Target, a C_GCAxxG_C_C family protein from an Oscillospiraceae bacterium (possibly one domain of it): MSKRDIAMAFHSQGFNCAQSVFLAFCEDFGVSKDLAATLSLPFGGGMGQMRETCGALTGAFMVLGLANKQNEAPTPQEKALCYEKVRSLAESFQAENSSMLCRELLALAQENNEKKNCHELVGYTAELLEKFLKNN

Starting antibody Fv: VH: EVQLVESGGGLVQPGGSLRLSCSASGFTFSFNHMHWVRQVPGKGLVWISFTAPFTDFKAYADSVRGRFIISRDNAKNTLYLEMNNLRGEDTAVYYCARLSYRYGDWGQGTLVTVSS VL: DIQLTQSPDSLAVSLGERATINCKSSQSLYMSSFGGNGLNWYQQRPGQPPRLLIHWASNRASGVPDRFSGSGFGTDFTLTITSLQAEDVAIYYCQQRRTPRLTFGQGTKLEIK

The site is mostly helical, taking in target residues from Glu84 to Glu96, Glu104, and Leu128 to Asn135, along with the Ser98 to Leu101 loop and the terminal Asn136. Antibody residues carry H: or L: for the heavy or light chain, target residues have no prefix, and numbering is sequential along each chain. All structures and outcomes here are computed, and none is measured. Each step mutates the best design so far, called the reference, and is compared with it.

Step 1 is H:Y101F in CDR-H3, where the tyrosine rests against Glu91. With this mutation, the complex is predicted to form less readily. The phenylalanine still meets Glu91, and H:Phe54 picks up Ser88, so the contacts don't explain the drop. The hydroxyl may simply suit this polar surface better than a bare ring does. The reference stays.

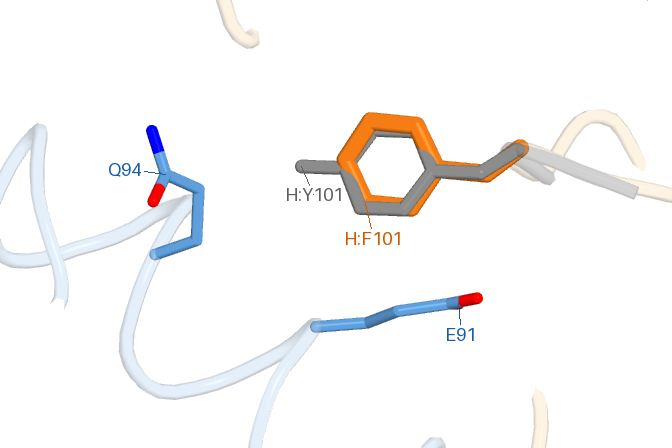
H:Y101F beside Glu91 and Gln94, with the old side chain gray, the new one orange and target residues blue. These views use one predicted model apiece and draw its polar contacts as dashes; the text follows the consensus of the predictions, so the two can differ.

Step 2 is H:F57N in CDR-H2, where the ring lies across Ala95 and Glu96. The predicted binding outlook is strongly negative, and the mutation is dropped. The variant has no reliable docked position. A small polar amide is probably a poor substitute for a broad face covering the alanine methyl and the glutamate's carbon chain.

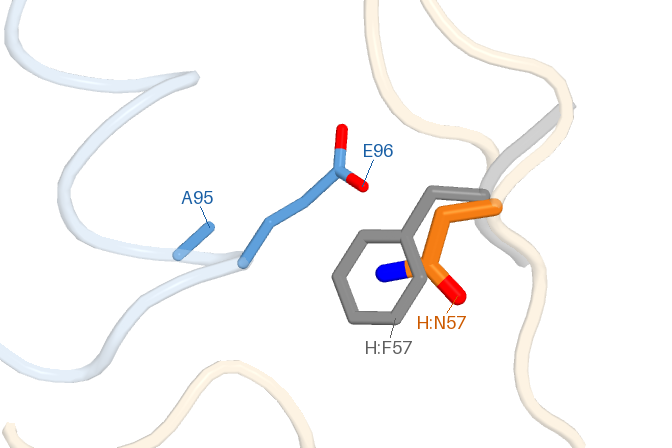
H:F57N near Ala95 and Glu96, with the variant laid onto the earlier design's pose.

Step 3 is H:S30G in CDR-H1, where the serine hydrogen-bonds to Asn136. Upon this change, the modelled complex forms far less readily, so the serine stays. Glycine makes no lasting contact, and Ser88 loses its packing against H:Phe31 while gaining some against H:Phe54. Losing the hydrogen bond and loosening the loop could both contribute.

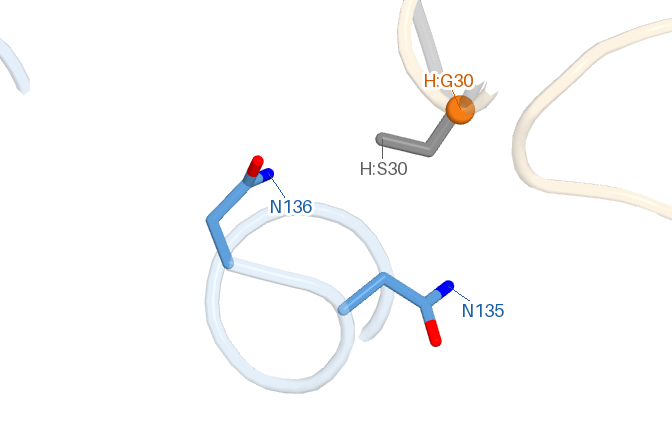
H:S30G next to Asn135 and Asn136.

Step 4 is L:S32R in CDR-L1, where the serine hydrogen-bonds to Glu104. If the binder takes this mutation, the complex is expected to form much less readily, and the reference stands. No dependable binding arrangement emerges. Arginine could in principle pair with glutamate, but it is likely too long for a spacing that suits serine.

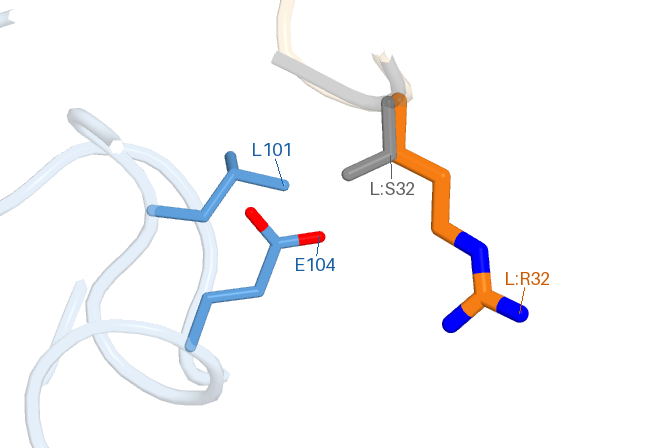
L:S32R with Leu101 and Glu104.

Step 5 is L:S33A. This CDR-L1 serine hydrogen-bonds to Gln94, Ser99 and the backbone of Met100, and also nestles against Met100. The computed outlook for binding is very poor, so alanine is not kept. The variant cannot be placed on the target with confidence. Since only the hydroxyl is removed, its hydrogen bonds probably anchor this loop to the target's loop.

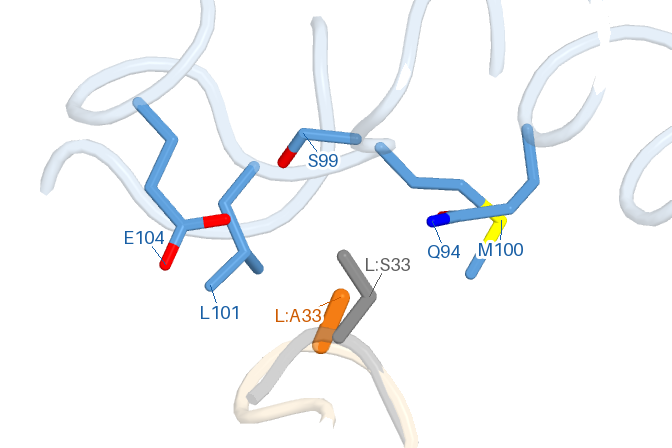
L:S33A overlaid on the earlier design's pose, among Gln94, Ser99, Met100, Leu101 and Glu104.

Step 6 is L:F34L, at the neighboring ring that leans on Gln94 and Met100. After the swap, the complex is predicted to form far less readily, and the reference is unchanged. How the variant would sit is uncertain. Leucine is still hydrophobic, which suggests that the ring's reach and flat shape matter here, as they often do against methionine.

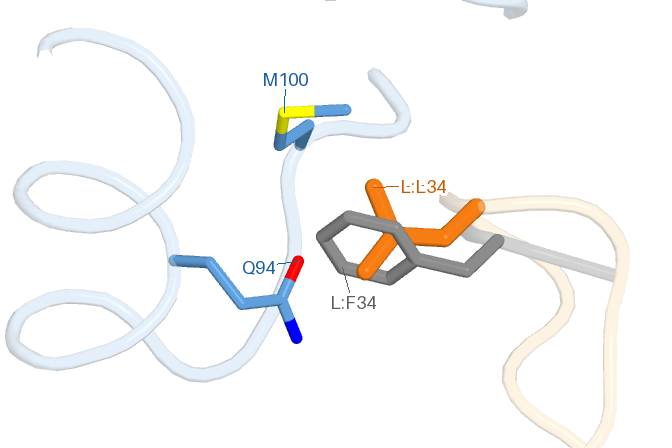
L:F34L beside Gln94 and Met100.

Step 7 is H:S30R, again replacing the serine bonded to Asn136. With arginine here, the complex is expected to form much less readily, so it is set aside. There is no trustworthy pose to inspect. Arginine can donate hydrogen bonds, but its long charged chain probably cannot reproduce serine's close approach.

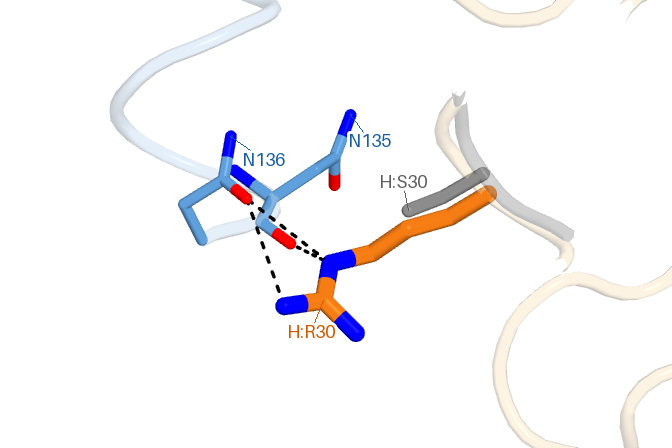
H:S30R near Asn135 and Asn136.

Step 8 is L:P100F in CDR-L3, where the proline touches Ala95. The predicted binding outlook is sharply negative, and proline remains. The variant finds no convincing position on the target. A plausible reason is that the gap facing this helix is too tight for an aromatic ring.

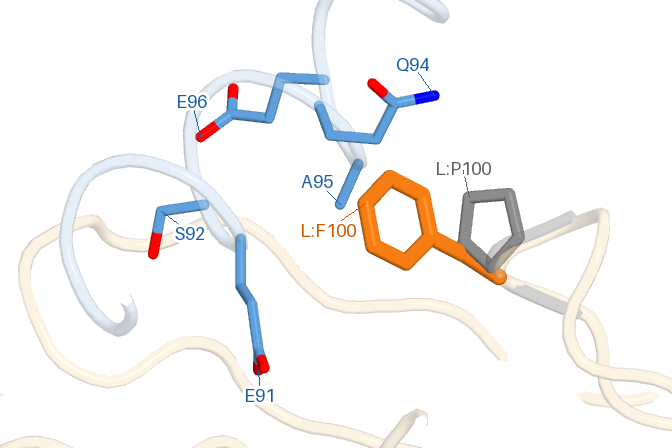
L:P100F placed on the earlier design's pose, facing Glu91, Ser92, Gln94, Ala95 and Glu96.

Step 9 is H:S30D, another replacement for the hydrogen-bond partner of Asn136. Upon this mutation, the modelled complex forms far less readily, and the reference holds. Its docking is unresolved. Aspartate is short, but it is charged and normally cannot donate a hydrogen bond. Together with glycine and arginine, it points to a preference for a small, neutral hydroxyl.

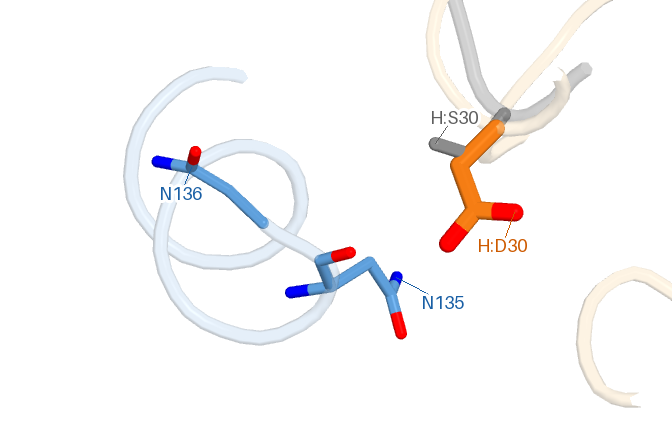
H:S30D alongside Asn135 and Asn136.

Step 10 is L:S32Y, at the serine bonded to Glu104. If the binder carries tyrosine here, the complex is predicted to form much less readily, so serine is retained. No firm binding geometry comes out. Tyrosine offers a hydroxyl too, but at the far end of a ring, and like arginine it is probably too large.

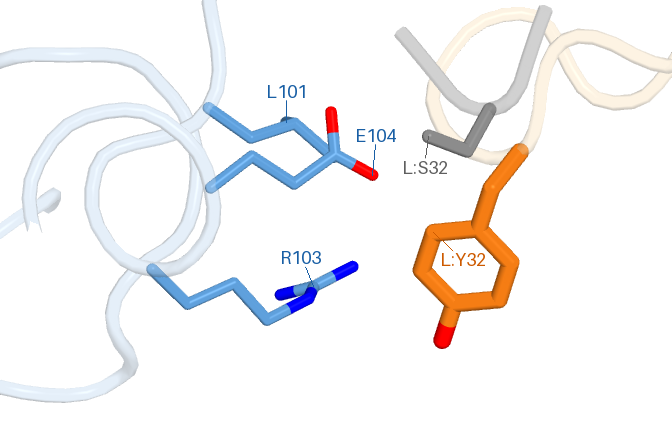
L:S32Y superposed on the earlier design's pose, near Leu101, Arg103 and Glu104.

Step 11 is L:P100V, at the proline that touches Ala95. The computed binding outlook is positive, and this variant becomes the reference. Valine keeps the Ala95 contact, while L:Met31 loses its contact with Gln94. With no new partner gained, the cause is unclear. Valine may fit the small space better or relax the loop's backbone, without the bulk of phenylalanine.

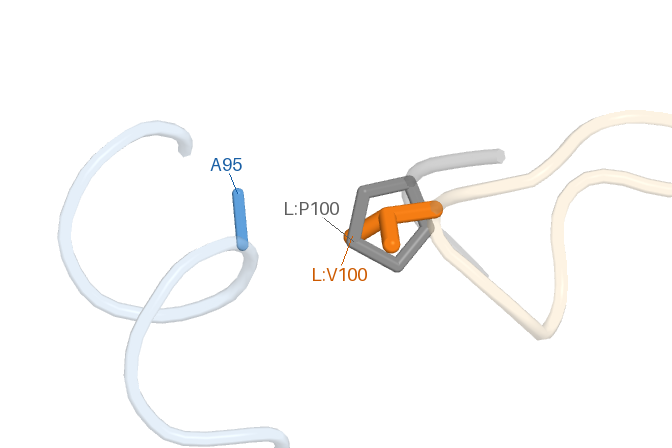
L:P100V opposite Ala95.

Step 12 is H:F31L/R102Y. H:Phe31 in CDR-H1 packs against Leu81, Glu84, Lys85, Ser88, Phe132 and Asn136, and its backbone hydrogen-bonds to Ser88. H:Arg102 in CDR-H3 lies against Arg87, bringing like charges close together. With both mutations, the complex is predicted to form more readily, and the pair joins L:P100V in the reference.

The leucine gives up Leu81 but keeps the other contacts, including the backbone hydrogen bond. The tyrosine packs on Arg87 without the repulsion, and aromatic rings are generally good partners for arginine. L:Arg97 also gains a salt bridge to Glu91. Relief of the charge clash is a reasonable explanation, but neither mutation is tested alone, so neither can take the credit.

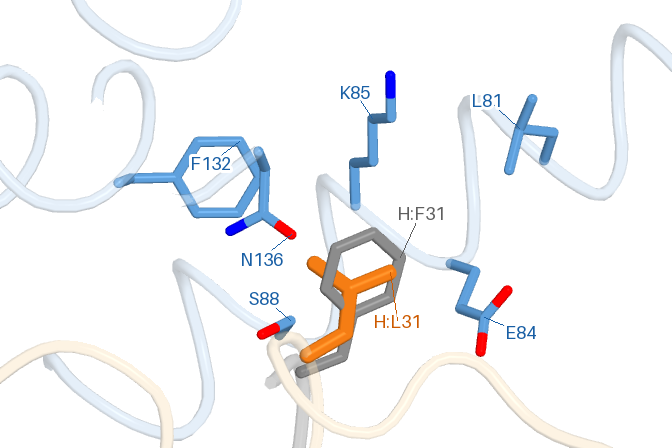
H:F31L among Leu81, Glu84, Lys85, Ser88, Phe132 and Asn136.

Step 13 is L:S32D, again at the hydrogen-bond partner of Glu104. With aspartate here, the complex is expected to form less readily, and the reference stays. The new side chain touches Leu101 and makes a salt bridge to Arg103, but it also puts a negative charge near Glu104. That repulsion and the lost hydrogen bond probably outweigh the new pairing. The setback is milder than with arginine or tyrosine, which fits a size limit, although those were tried on an earlier reference.

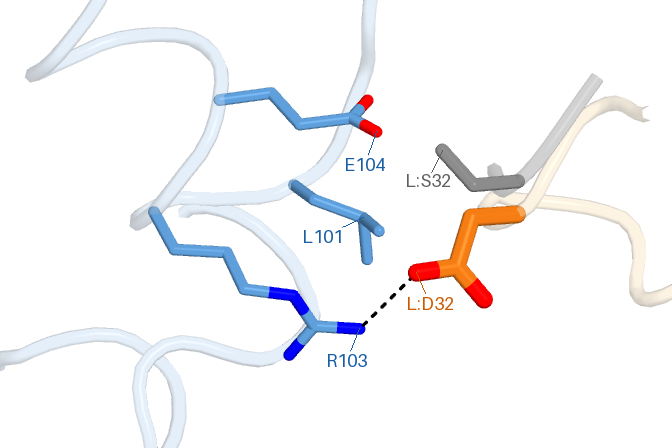
L:S32D with Leu101, Arg103 and Glu104.

Step 14 is H:F54V in CDR-H2. In the current reference, this ring contacts Leu89, Leu128, Lys131, Phe132 and Asn135. The predicted binding outlook is favorable, and the mutation is carried forward. Valine keeps Lys131, Phe132 and Asn135 but no longer reaches either leucine. The contacts alone don't account for the gain, though a smaller side chain may let the loop settle against the helix with less strain.

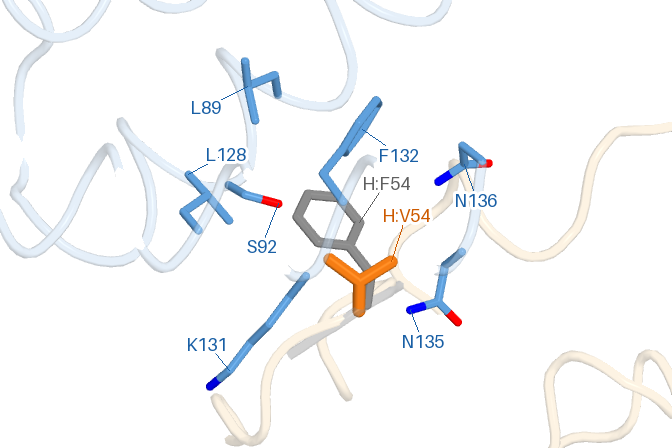
H:F54V amid Leu89, Ser92, Leu128, Lys131, Phe132, Asn135 and Asn136.

The best design overall combines H:F31L/F54V/R102Y with L:P100V. It is predicted to bind far better than the starting antibody, with a confidently modelled interface.

Final sequence: VH: EVQLVESGGGLVQPGGSLRLSCSASGFTFSLNHMHWVRQVPGKGLVWISFTAPVTDFKAYADSVRGRFIISRDNAKNTLYLEMNNLRGEDTAVYYCARLSYYYGDWGQGTLVTVSS VL: DIQLTQSPDSLAVSLGERATINCKSSQSLYMSSFGGNGLNWYQQRPGQPPRLLIHWASNRASGVPDRFSGSGFGTDFTLTITSLQAEDVAIYYCQQRRTVRLTFGQGTKLEIK

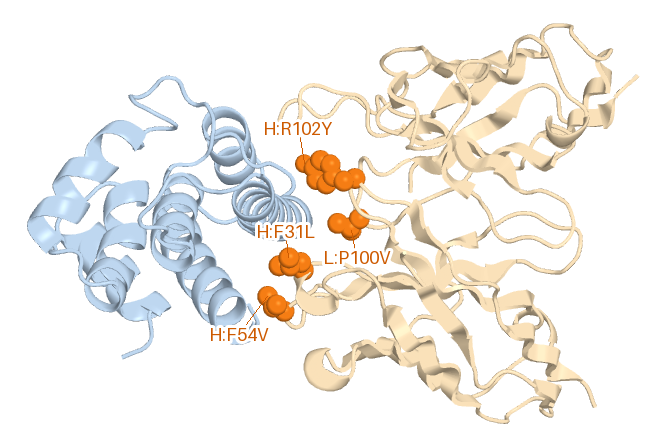
The whole final complex, with the target pale blue, the binder pale orange and side chains that differ from the start as orange spheres.

For this target, the predictions favor small hydroxyl side chains at the polar anchors: H:Ser30 at Asn136, L:Ser32 at Glu104, and L:Ser33 at Gln94, Ser99 and the Met100 backbone. They favor aromatic rings at H:Phe57 over Ala95 and Glu96 and at L:Phe34 against Gln94 and Met100, with tyrosine preferred to phenylalanine at H:101 beside Glu91. Compact valines suit L:100 opposite Ala95 and H:54 against Lys131, Phe132 and Asn135. Leucine at H:31 and tyrosine at H:102, facing Arg87, are supported as a pair. The final model also has H:His33 against Glu91 and Ser92, H:Thr55 hydrogen-bonded to Glu96 and L:Arg97 paired with Glu91, though none of these is tested by mutation.

The predictions argue against stripping the anchoring hydroxyls, putting bulk or charge at H:30 or L:32, shrinking the rings at H:57 or L:34, and placing a ring at L:100. Positive charge close to Arg87 is probably also best avoided.